# Side-chain changes in a nanobody designed against MazF

The target is the bacterial mRNA interferase MazF.

Target sequence: MSKEQTFCRGDVVLVSFPYVTEPTRTKVRPAVIIQNNVGNRFSPNLIVAAISSQLPRREYPPNLIVRQDSPEAEGTGLDGDSVIQAEVILTVPKTSVVKRLGQFNDVTMRAIDQCVKVSLGL

Starting nanobody (VHH) sequence, numbered sequentially: EVQLVESGGGLVQPGGSLTLSCAASGFTVSNYINAWYRQAPGKKRELVAGILKNGETFYMDSVKGRFTISRDNAKNSVYLQMNSLRAEDTAVYYCAAQNYLDGDPLYWGQGTLVTVSS

Modelled complex:
């Protein structure tokens, strides 16, 4: 029906991209949109921070841990304990988004914003 | 002991339909992310569709709108309904289970062959 899906900052998405060494093979991984909403509306691309299931062994300031059973995880669609890796920032085409899983709430997005500032020296 | 057993493959004409089944033993399917992969002759194995622990589904573009993944927790089974089949869908289809979206599958089935041909 519509290919013009509205993306918002804080959306949790599954992104598909080819393997560097095997370009005919693709993988998916979750990410959070950190691009401002002007870019989300008008750019063919999204800027995202990667989400990983591999939790760090020690505190790392650009990372935000989100436990599956926590209020921070509600509405996100994430299936387990996750880490938002604000140091792993990617620009991806909107066409690489496989599914929108959900969205972080405003409180959690403010925490993610702090992790992005740490990562980028701002 | 974990086991995944696919069934339902076969020969079908273009435009036809098939249902693949994946029966799991040794674990509860809903505790894992379940996925279908396929491997066409001369090609690498590729992800086709997945179903998350919470039941949300996702599909690669090549099959979106034609394939439906589902899970029956009572039968501890995963299914792939394939409609509007095309010649390029010819492949061995594998059921897989994995802990994490960004990880590789821990367990694989043996595969079931689907041939789409006149």
């Amino acid at each position: 029906m519509s290919k013009e899906q509205t993306f918002c900052r804080g959306d949790v998405v599954l992104v598909s991209f080819p393997y560097v060494t095997e370009p005919t093979r693709t993988k998916v991984r979750p990410a959070v949109i950190i691009q401002n909403n002007v870019g989300n509306r008008f750019s063919p691309n999204l800027i995202v921070a990667a989400i990983s299931s591999q939790l760090p062994r020690r505190e790392y300031p650009p990372n935000l841990i989100v436990r599956q059973d926590s209020p921070e995880a509600e509405g996100t669609g994430l299936d387990g304990d996750s880490v938002i890796q604000a140091e792993v920032i990617l620009t991806v085409p909107k066409t690489s988004v496989v599914k929108r899983l959900g969205q972080f709430n405003d409180v959690t997005m403010r925490a993610i914003d702090q992790c992005v500032k740490v990562s980028l020296g701002l | 002991e974990v086991q995944l057993v696919e069934s339902g493959g076969g020969l079908v004409q273009p435009g036809g339909s098939l249902t693949l089944s994946c029966a799991a033993s040794g674990f509860t399917v809903s505790n894992y992310i379940n996925a279908w992969y396929r491997q066409a002759p001369g090609k690498k194995r590729e992800l086709v569709a997945g179903i998350l622990k919470n039941g949300e589904t996702f599909y690669m573009d090549s099959v979106k709108g034609r394939f439906t993944i589902s899970r029956d927790n009572a039968k501890n089974s995963v299914y792939l309904q394939m409609n509007s089949l095309r010649a390029e869908d010819t492949a061995v289809y594998y059921c897989a289970a994995q802990n994490y979206l960004d990880g590789d599958p821990l367990y694989w089935g043996q595969g079931t062959l689907v041939t789409v041909s006149s």

All structures and effects on binding described here are computed predictions, not measurements.

## 1. Lys53His

The Lys53His variant is predicted to lose affinity for the target. In the starting design, which is the first baseline, Lys53 of CDR2 lies against target Asp79 and forms a backbone hydrogen bond with it. The variant cannot be placed reliably, but a shorter, mostly neutral histidine may suit this acidic loop residue less well. Lys53 stays.

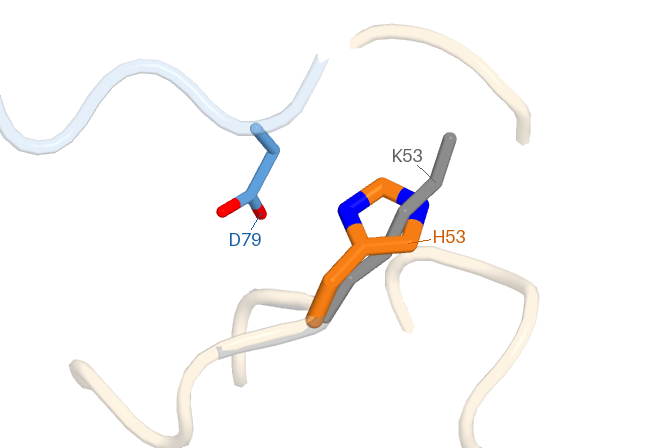
Lys53His laid onto the baseline pose, with the old side chain in gray, the new one in orange and target Asp79 in blue. These views use one predicted model apiece and draw its polar contacts as dashes; the text goes by what most predictions agree on, which may be fewer bonds.

## 2. Glu56Asp

The Glu56Asp variant binds the target better in the model. Glu56 in CDR2 rests against target Lys99 and forms a salt bridge with it. Aspartate, shorter by a methylene group, keeps the packing but loses the bridge. The contacts do not explain the gain, although they suggest that the bridge is dispensable. This variant becomes the baseline.

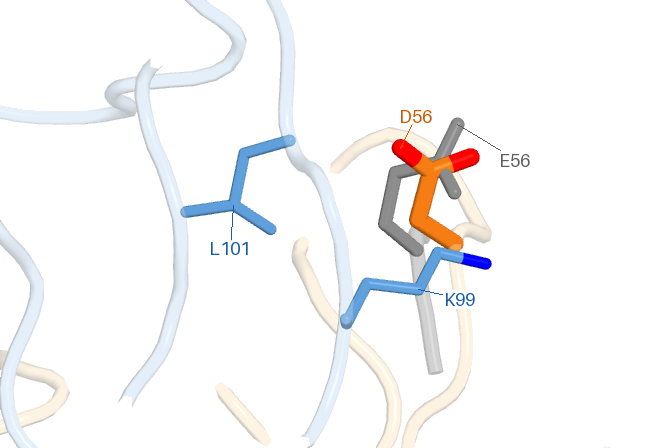
Glu56Asp with target Lys99 and Leu101.

## 3. Phe58Arg

Phe58Arg is predicted to strongly disfavor complex formation. Phe58 in CDR2 covers Leu14, Val98 and Lys99 on the target's strands, whereas the arginine variant has no dependable pose. This largely nonpolar patch probably offers a charged group little compensation for shedding its water. The change is dropped.

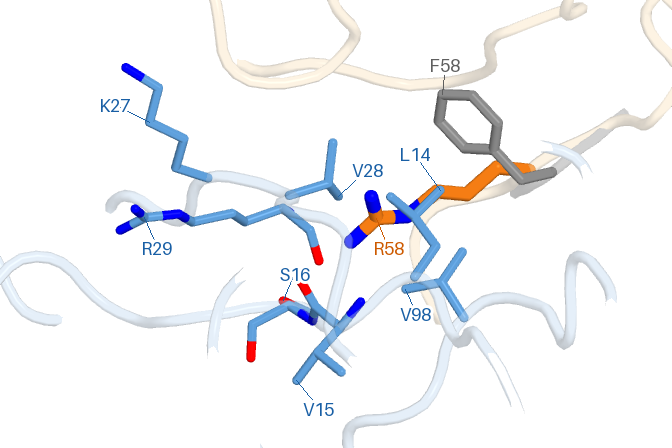
Phe58Arg laid onto the baseline pose, with target residues including Leu14, Val28 and Val98.

## 4. Thr57Ser

With Thr57Ser, the binder is expected to bind the target about as strongly as the baseline. Either residue at this CDR2 position makes a backbone hydrogen bond to target Lys99. A main-chain interaction should have little need of the threonine methyl group, which may explain the tolerance. The baseline keeps Thr57.

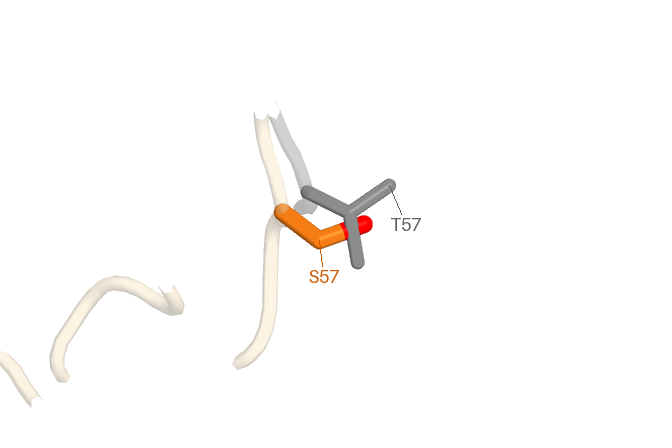
Thr57Ser, with no target residue near enough to be drawn.

## 5. Asp102Arg

The Asp102Arg variant is predicted to lose much of its affinity. Asp102 in CDR3 hydrogen-bonds to target Ser52 and Ser53, including the backbone of the latter. It also touches target Arg29 and makes a backbone hydrogen bond to target Lys27. No reliable pose emerges for the variant. Arginine cannot replace a carboxylate as a hydrogen-bond acceptor, and its charge may be unwelcome near the target's basic residues. Asp102 is retained.

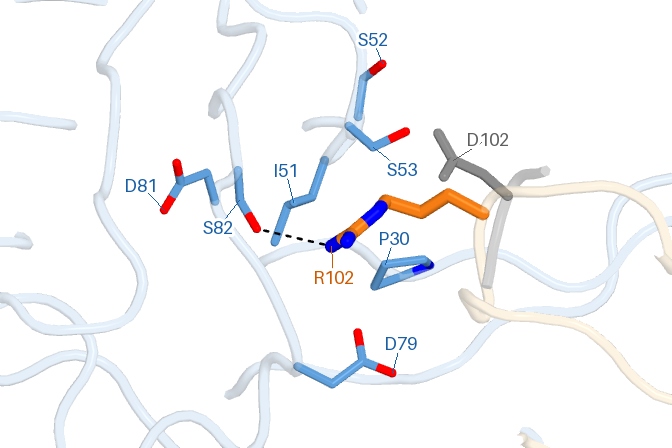
Asp102Arg with target residues including Ser52, Ser53 and Asp79.

## 6. Tyr100Arg

The Tyr100Arg variant binds the target far better in the model. Tyr100 in CDR3 only leans on target Ser53. Arginine preserves that contact and also lies along target Asp79 and Gly80, forming a salt bridge with Asp79 and hydrogen bonds to Ser82 and the backbone of Gly80 and Asp81. Its positive guanidinium group, which donates hydrogen bonds in several directions, appears well matched to this acidic loop.

Other binder residues adjust as well. Ile33 and Leu101 now contact target Asp79, Leu101 adding a backbone hydrogen bond, while Asp102 gives up its bond to target Ser52. The variant becomes the baseline, carrying Asp56 and Arg100.

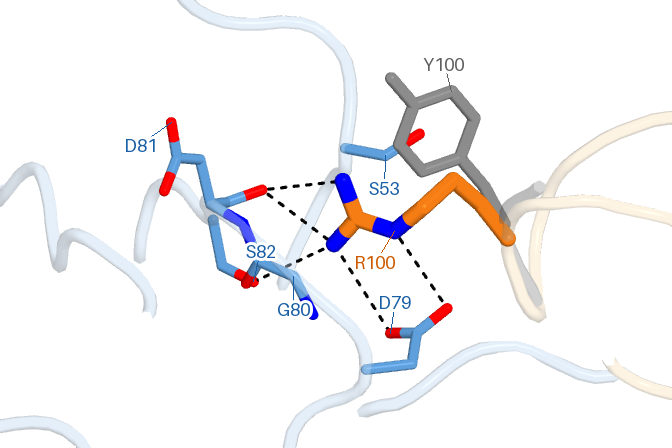
Tyr100Arg with target Ser53, Asp79, Gly80, Asp81 and Ser82.

## 7. Tyr59Phe

Tyr59Phe is predicted to leave complex formation essentially unaffected. Both rings at this CDR2 position merely graze target Val98, so the tyrosine hydroxyl seems to contribute little to the interface. Tyr59 remains.

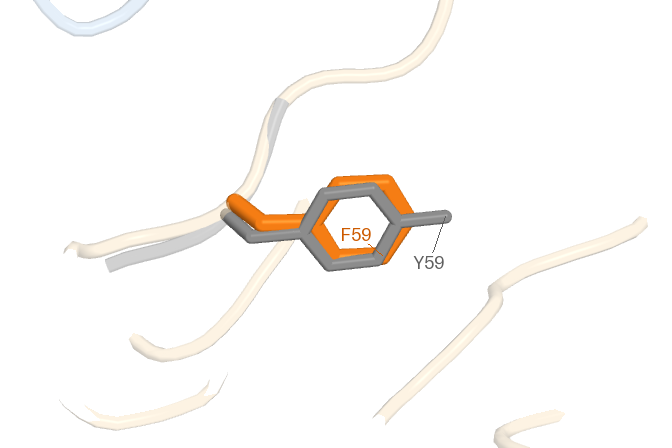
Tyr59Phe, with no target residue close enough to appear.

## 8. Asp56Trp

With Asp56Trp, the binder is expected to bind the target less strongly. Aspartate contacts target Lys99, and tryptophan extends to target Leu101 too. Elsewhere, binder Asp102 gains packing against target Arg29 and Ser52, while binder Ile33 loses touch with target Asp79. The bulky indole may shift how the binder sits, at a cost that the added contact does not repay. Asp56 stays.

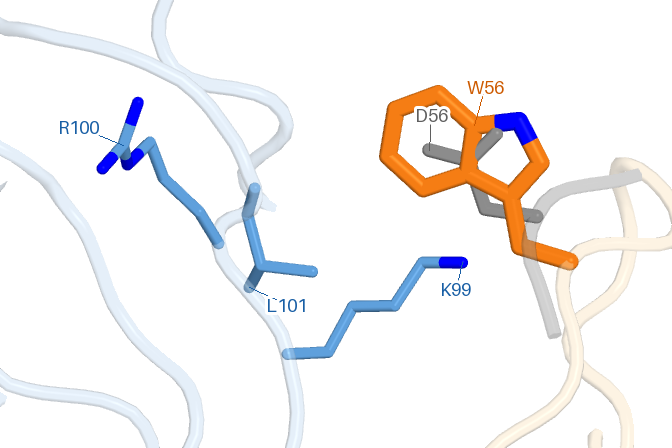
Asp56Trp with the target's Lys99, Arg100 and Leu101.

## 9. Leu101Phe

The Leu101Phe variant is predicted to lose affinity for the target. Binder Leu101 in CDR3 sits against target Leu14 and Asp79, with a backbone hydrogen bond to Asp79. Phenylalanine keeps these interactions and also reaches the target's Pro30, Leu78 and Leu101, but binder Ile33 again parts from target Asp79. The ring may be too large for the site, so that it touches more residues while fitting less well. The baseline keeps leucine.

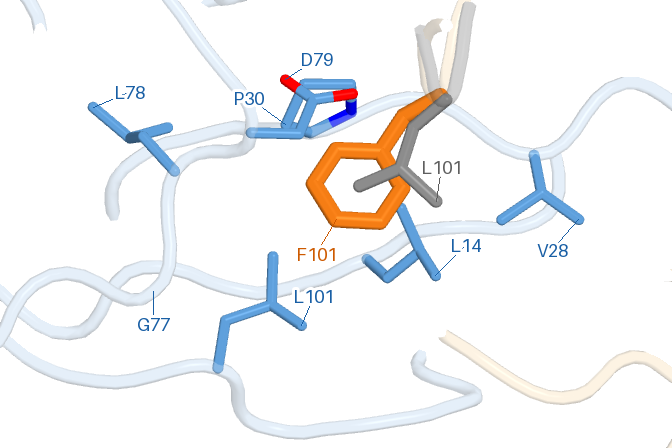
Binder change Leu101Phe with target residues including Leu14, Pro30, Leu78, Asp79 and Leu101.

## 10. Phe58Ile

The Phe58Ile variant binds the target far worse in the model. In the current baseline, Phe58 spans target Leu14, Val28 and Val98. Isoleucine retains Leu14 and touches target Lys99, but loses the valines. Hydrophobicity alone therefore seems insufficient, as a smaller, branched side chain probably cannot cover the patch as the flat ring does. The change is not carried forward.

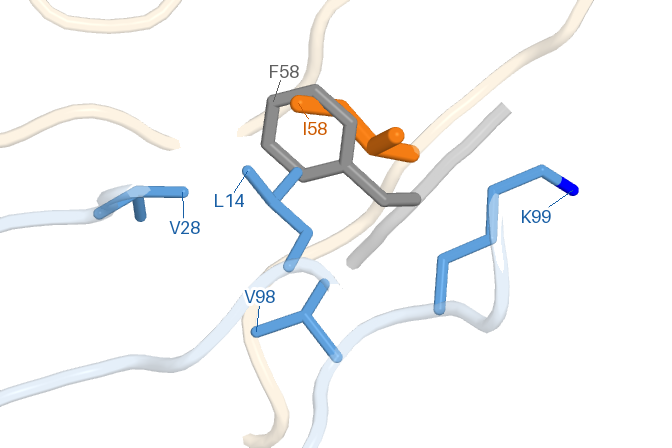
Phe58Ile with target Leu14, Val28, Val98 and Lys99.

## 11. Arg100Lys

Arg100Lys is predicted to strongly disfavor complex formation. Lysine keeps only the contact with target Ser53, losing the salt bridge, hydrogen bonds and packing along target Asp79 to Ser82. Binder Leu101 gains contact with target Pro30 but loses its backbone hydrogen bond to target Asp79, from which binder Ile33 also separates. Positive charge is apparently not enough without the reach and planar donor geometry of arginine. The baseline keeps Arg100.

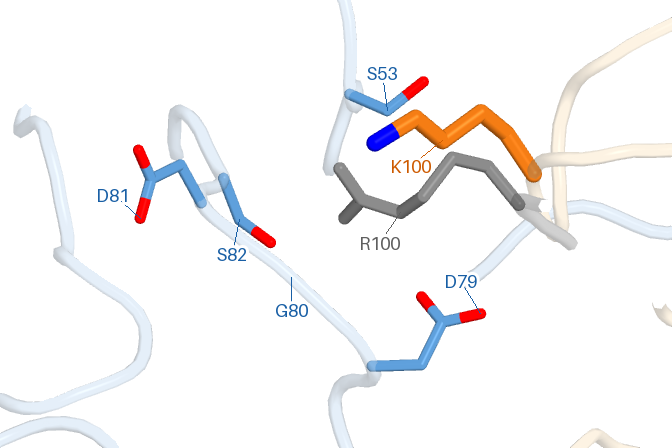
Arg100Lys with target Ser53 and Asp79 through Ser82.

## 12. Phe58Gly

With Phe58Gly, the binder is expected to bind the target far less strongly. Glycine removes the side chain that covers target Leu14, Val28 and Val98, and the variant cannot be positioned with confidence. An unfilled space and a more flexible CDR2 may both contribute. Together with the arginine and isoleucine results, this suggests a need for a broad nonpolar surface here. Phe58 is retained.

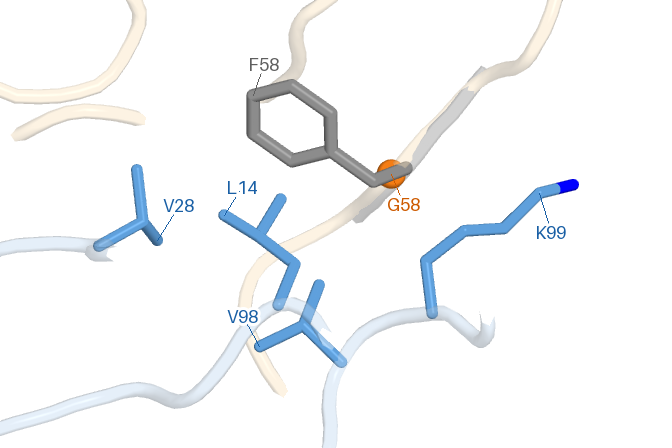
Phe58Gly laid onto the baseline pose, with target Leu14, Val28, Val98 and Lys99.

## 13. Gly103Gln

The Gly103Gln variant is predicted to gain affinity for the target. Gly103 in CDR3 has no persistent target contact, whereas glutamine hydrogen-bonds to target Ser53. The amide can either donate to or accept from a serine hydroxyl, and it plausibly reinforces a site already engaged by binder Arg100 and Asp102. Gln103 joins Asp56 and Arg100 in the new baseline.

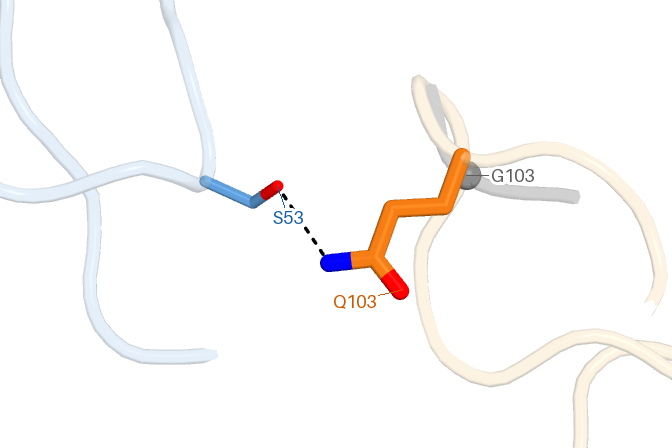
Gly103Gln with target Ser53.

## 14. Arg100Lys with Gln103 present

On this baseline, the Arg100Lys variant binds the target far worse in the model. As in step 11, lysine touches only target Ser53. Binder Ile33 and Leu101 also lose their interactions with target Asp79. Binder Lys53 now forms a salt bridge with that aspartate, and binder Asp102 gains contact with target Arg29 and a hydrogen bond to target Ser52. Neither these additions nor Gln103 appears to compensate for the arginine network, and the baseline is unchanged.

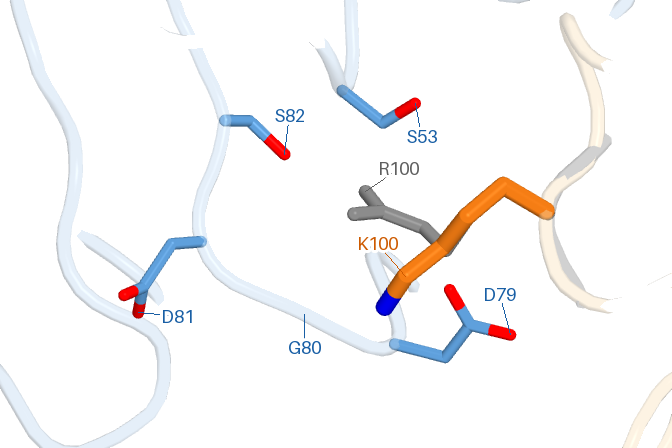
Arg100Lys in the Gln103 design, with target Ser53 and Asp79 through Ser82.

## 15. Asp56Leu

Asp56Leu is predicted to have little effect on complex formation. Asp56 only brushes target Lys99 in this baseline, while leucine settles against the target's Lys99 and Leu101. Leucine resembles aspartate in length and branching, and both the longer glutamate and the bulkier tryptophan fare worse than aspartate. Size may therefore matter more than charge at this position. Asp56 stays.

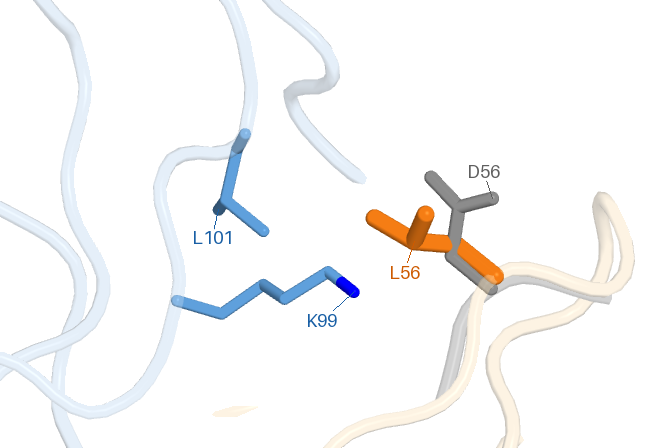
Asp56Leu with target Lys99 and Leu101.

## 16. Arg100Gln

With Arg100Gln, the binder is expected to bind the target far less strongly. Glutamine contacts target Ser53 but none of the segment from Asp79 to Ser82, and binder Ile33 and Leu101 disengage from target Asp79. Binder Lys53 and Leu101 gain packing against target Asp79 and Pro30, respectively, and binder Asp102 regains its hydrogen bond to target Ser52. A shorter, neutral amide seems unable to stand in for the guanidinium group despite these gains. The change is dropped.

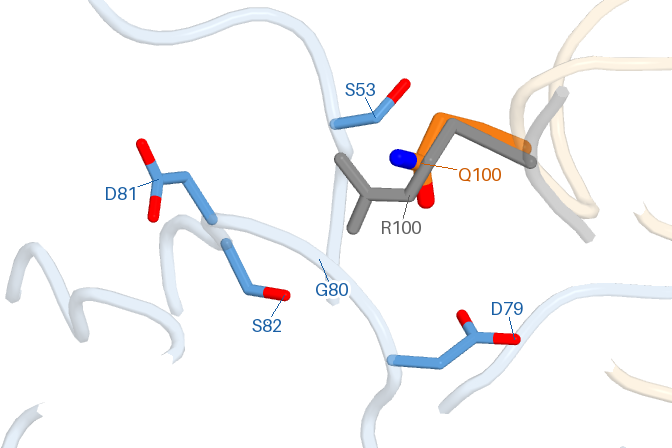
Arg100Gln with target Ser53, Asp79, Gly80, Asp81 and Ser82.

## Final design and predicted preferences of MazF

The best design overall comes from step 13 and combines Glu56Asp, Tyr100Arg and Gly103Gln. It is predicted to bind far better than the starting design, and its interface is modelled with confidence.

Final sequence: EVQLVESGGGLVQPGGSLTLSCAASGFTVSNYINAWYRQAPGKKRELVAGILKNGDTFYMDSVKGRFTISRDNAKNSVYLQMNSLRAEDTAVYYCAAQNRLDQDPLYWGQGTLVTVSS

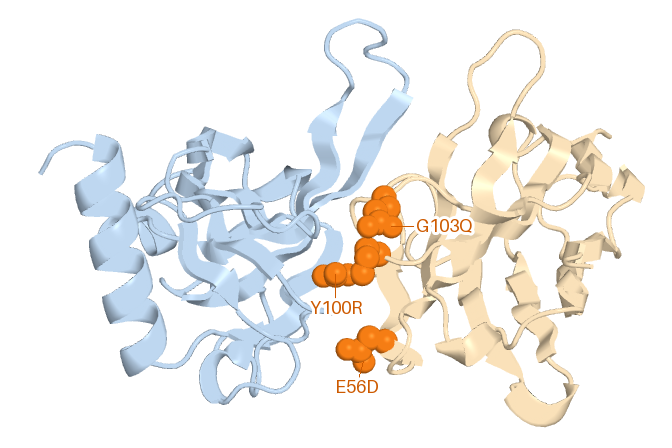
The whole final complex, with the target in pale blue, the binder in pale orange and the side chains that differ from the start as orange spheres.

The predictions favor a binder that engages both a polar site and a nonpolar patch on MazF. At the polar site, they favor arginine at binder position 100, which pairs with target Asp79 and hydrogen-bonds along Gly80 to Ser82, while binder Ile33 and Leu101 close against the same aspartate. Aspartate at binder position 102 and glutamine at 103 supply hydrogen bonds to target Ser53.

On the patch formed by target Leu14, Val28 and Val98, the predictions favor phenylalanine at binder position 58 and a medium-sized aliphatic residue, leucine, at 101. Framework residues Leu47 and Met60 also cover this patch, and framework Lys44 forms a salt bridge with target Glu22, although no step tests their importance. Binder position 56 does best with a compact side chain, charged or not, and position 53 with lysine rather than histidine. Positions 57 and 59 tolerate the conservative changes tried.

The predictions weigh most heavily against tyrosine, lysine or glutamine at binder position 100, arginine at 102, and a smaller or charged residue at 58. They also disfavor bulky aromatic rings at 56 and 101, which touch more of the target yet lower the predicted affinity.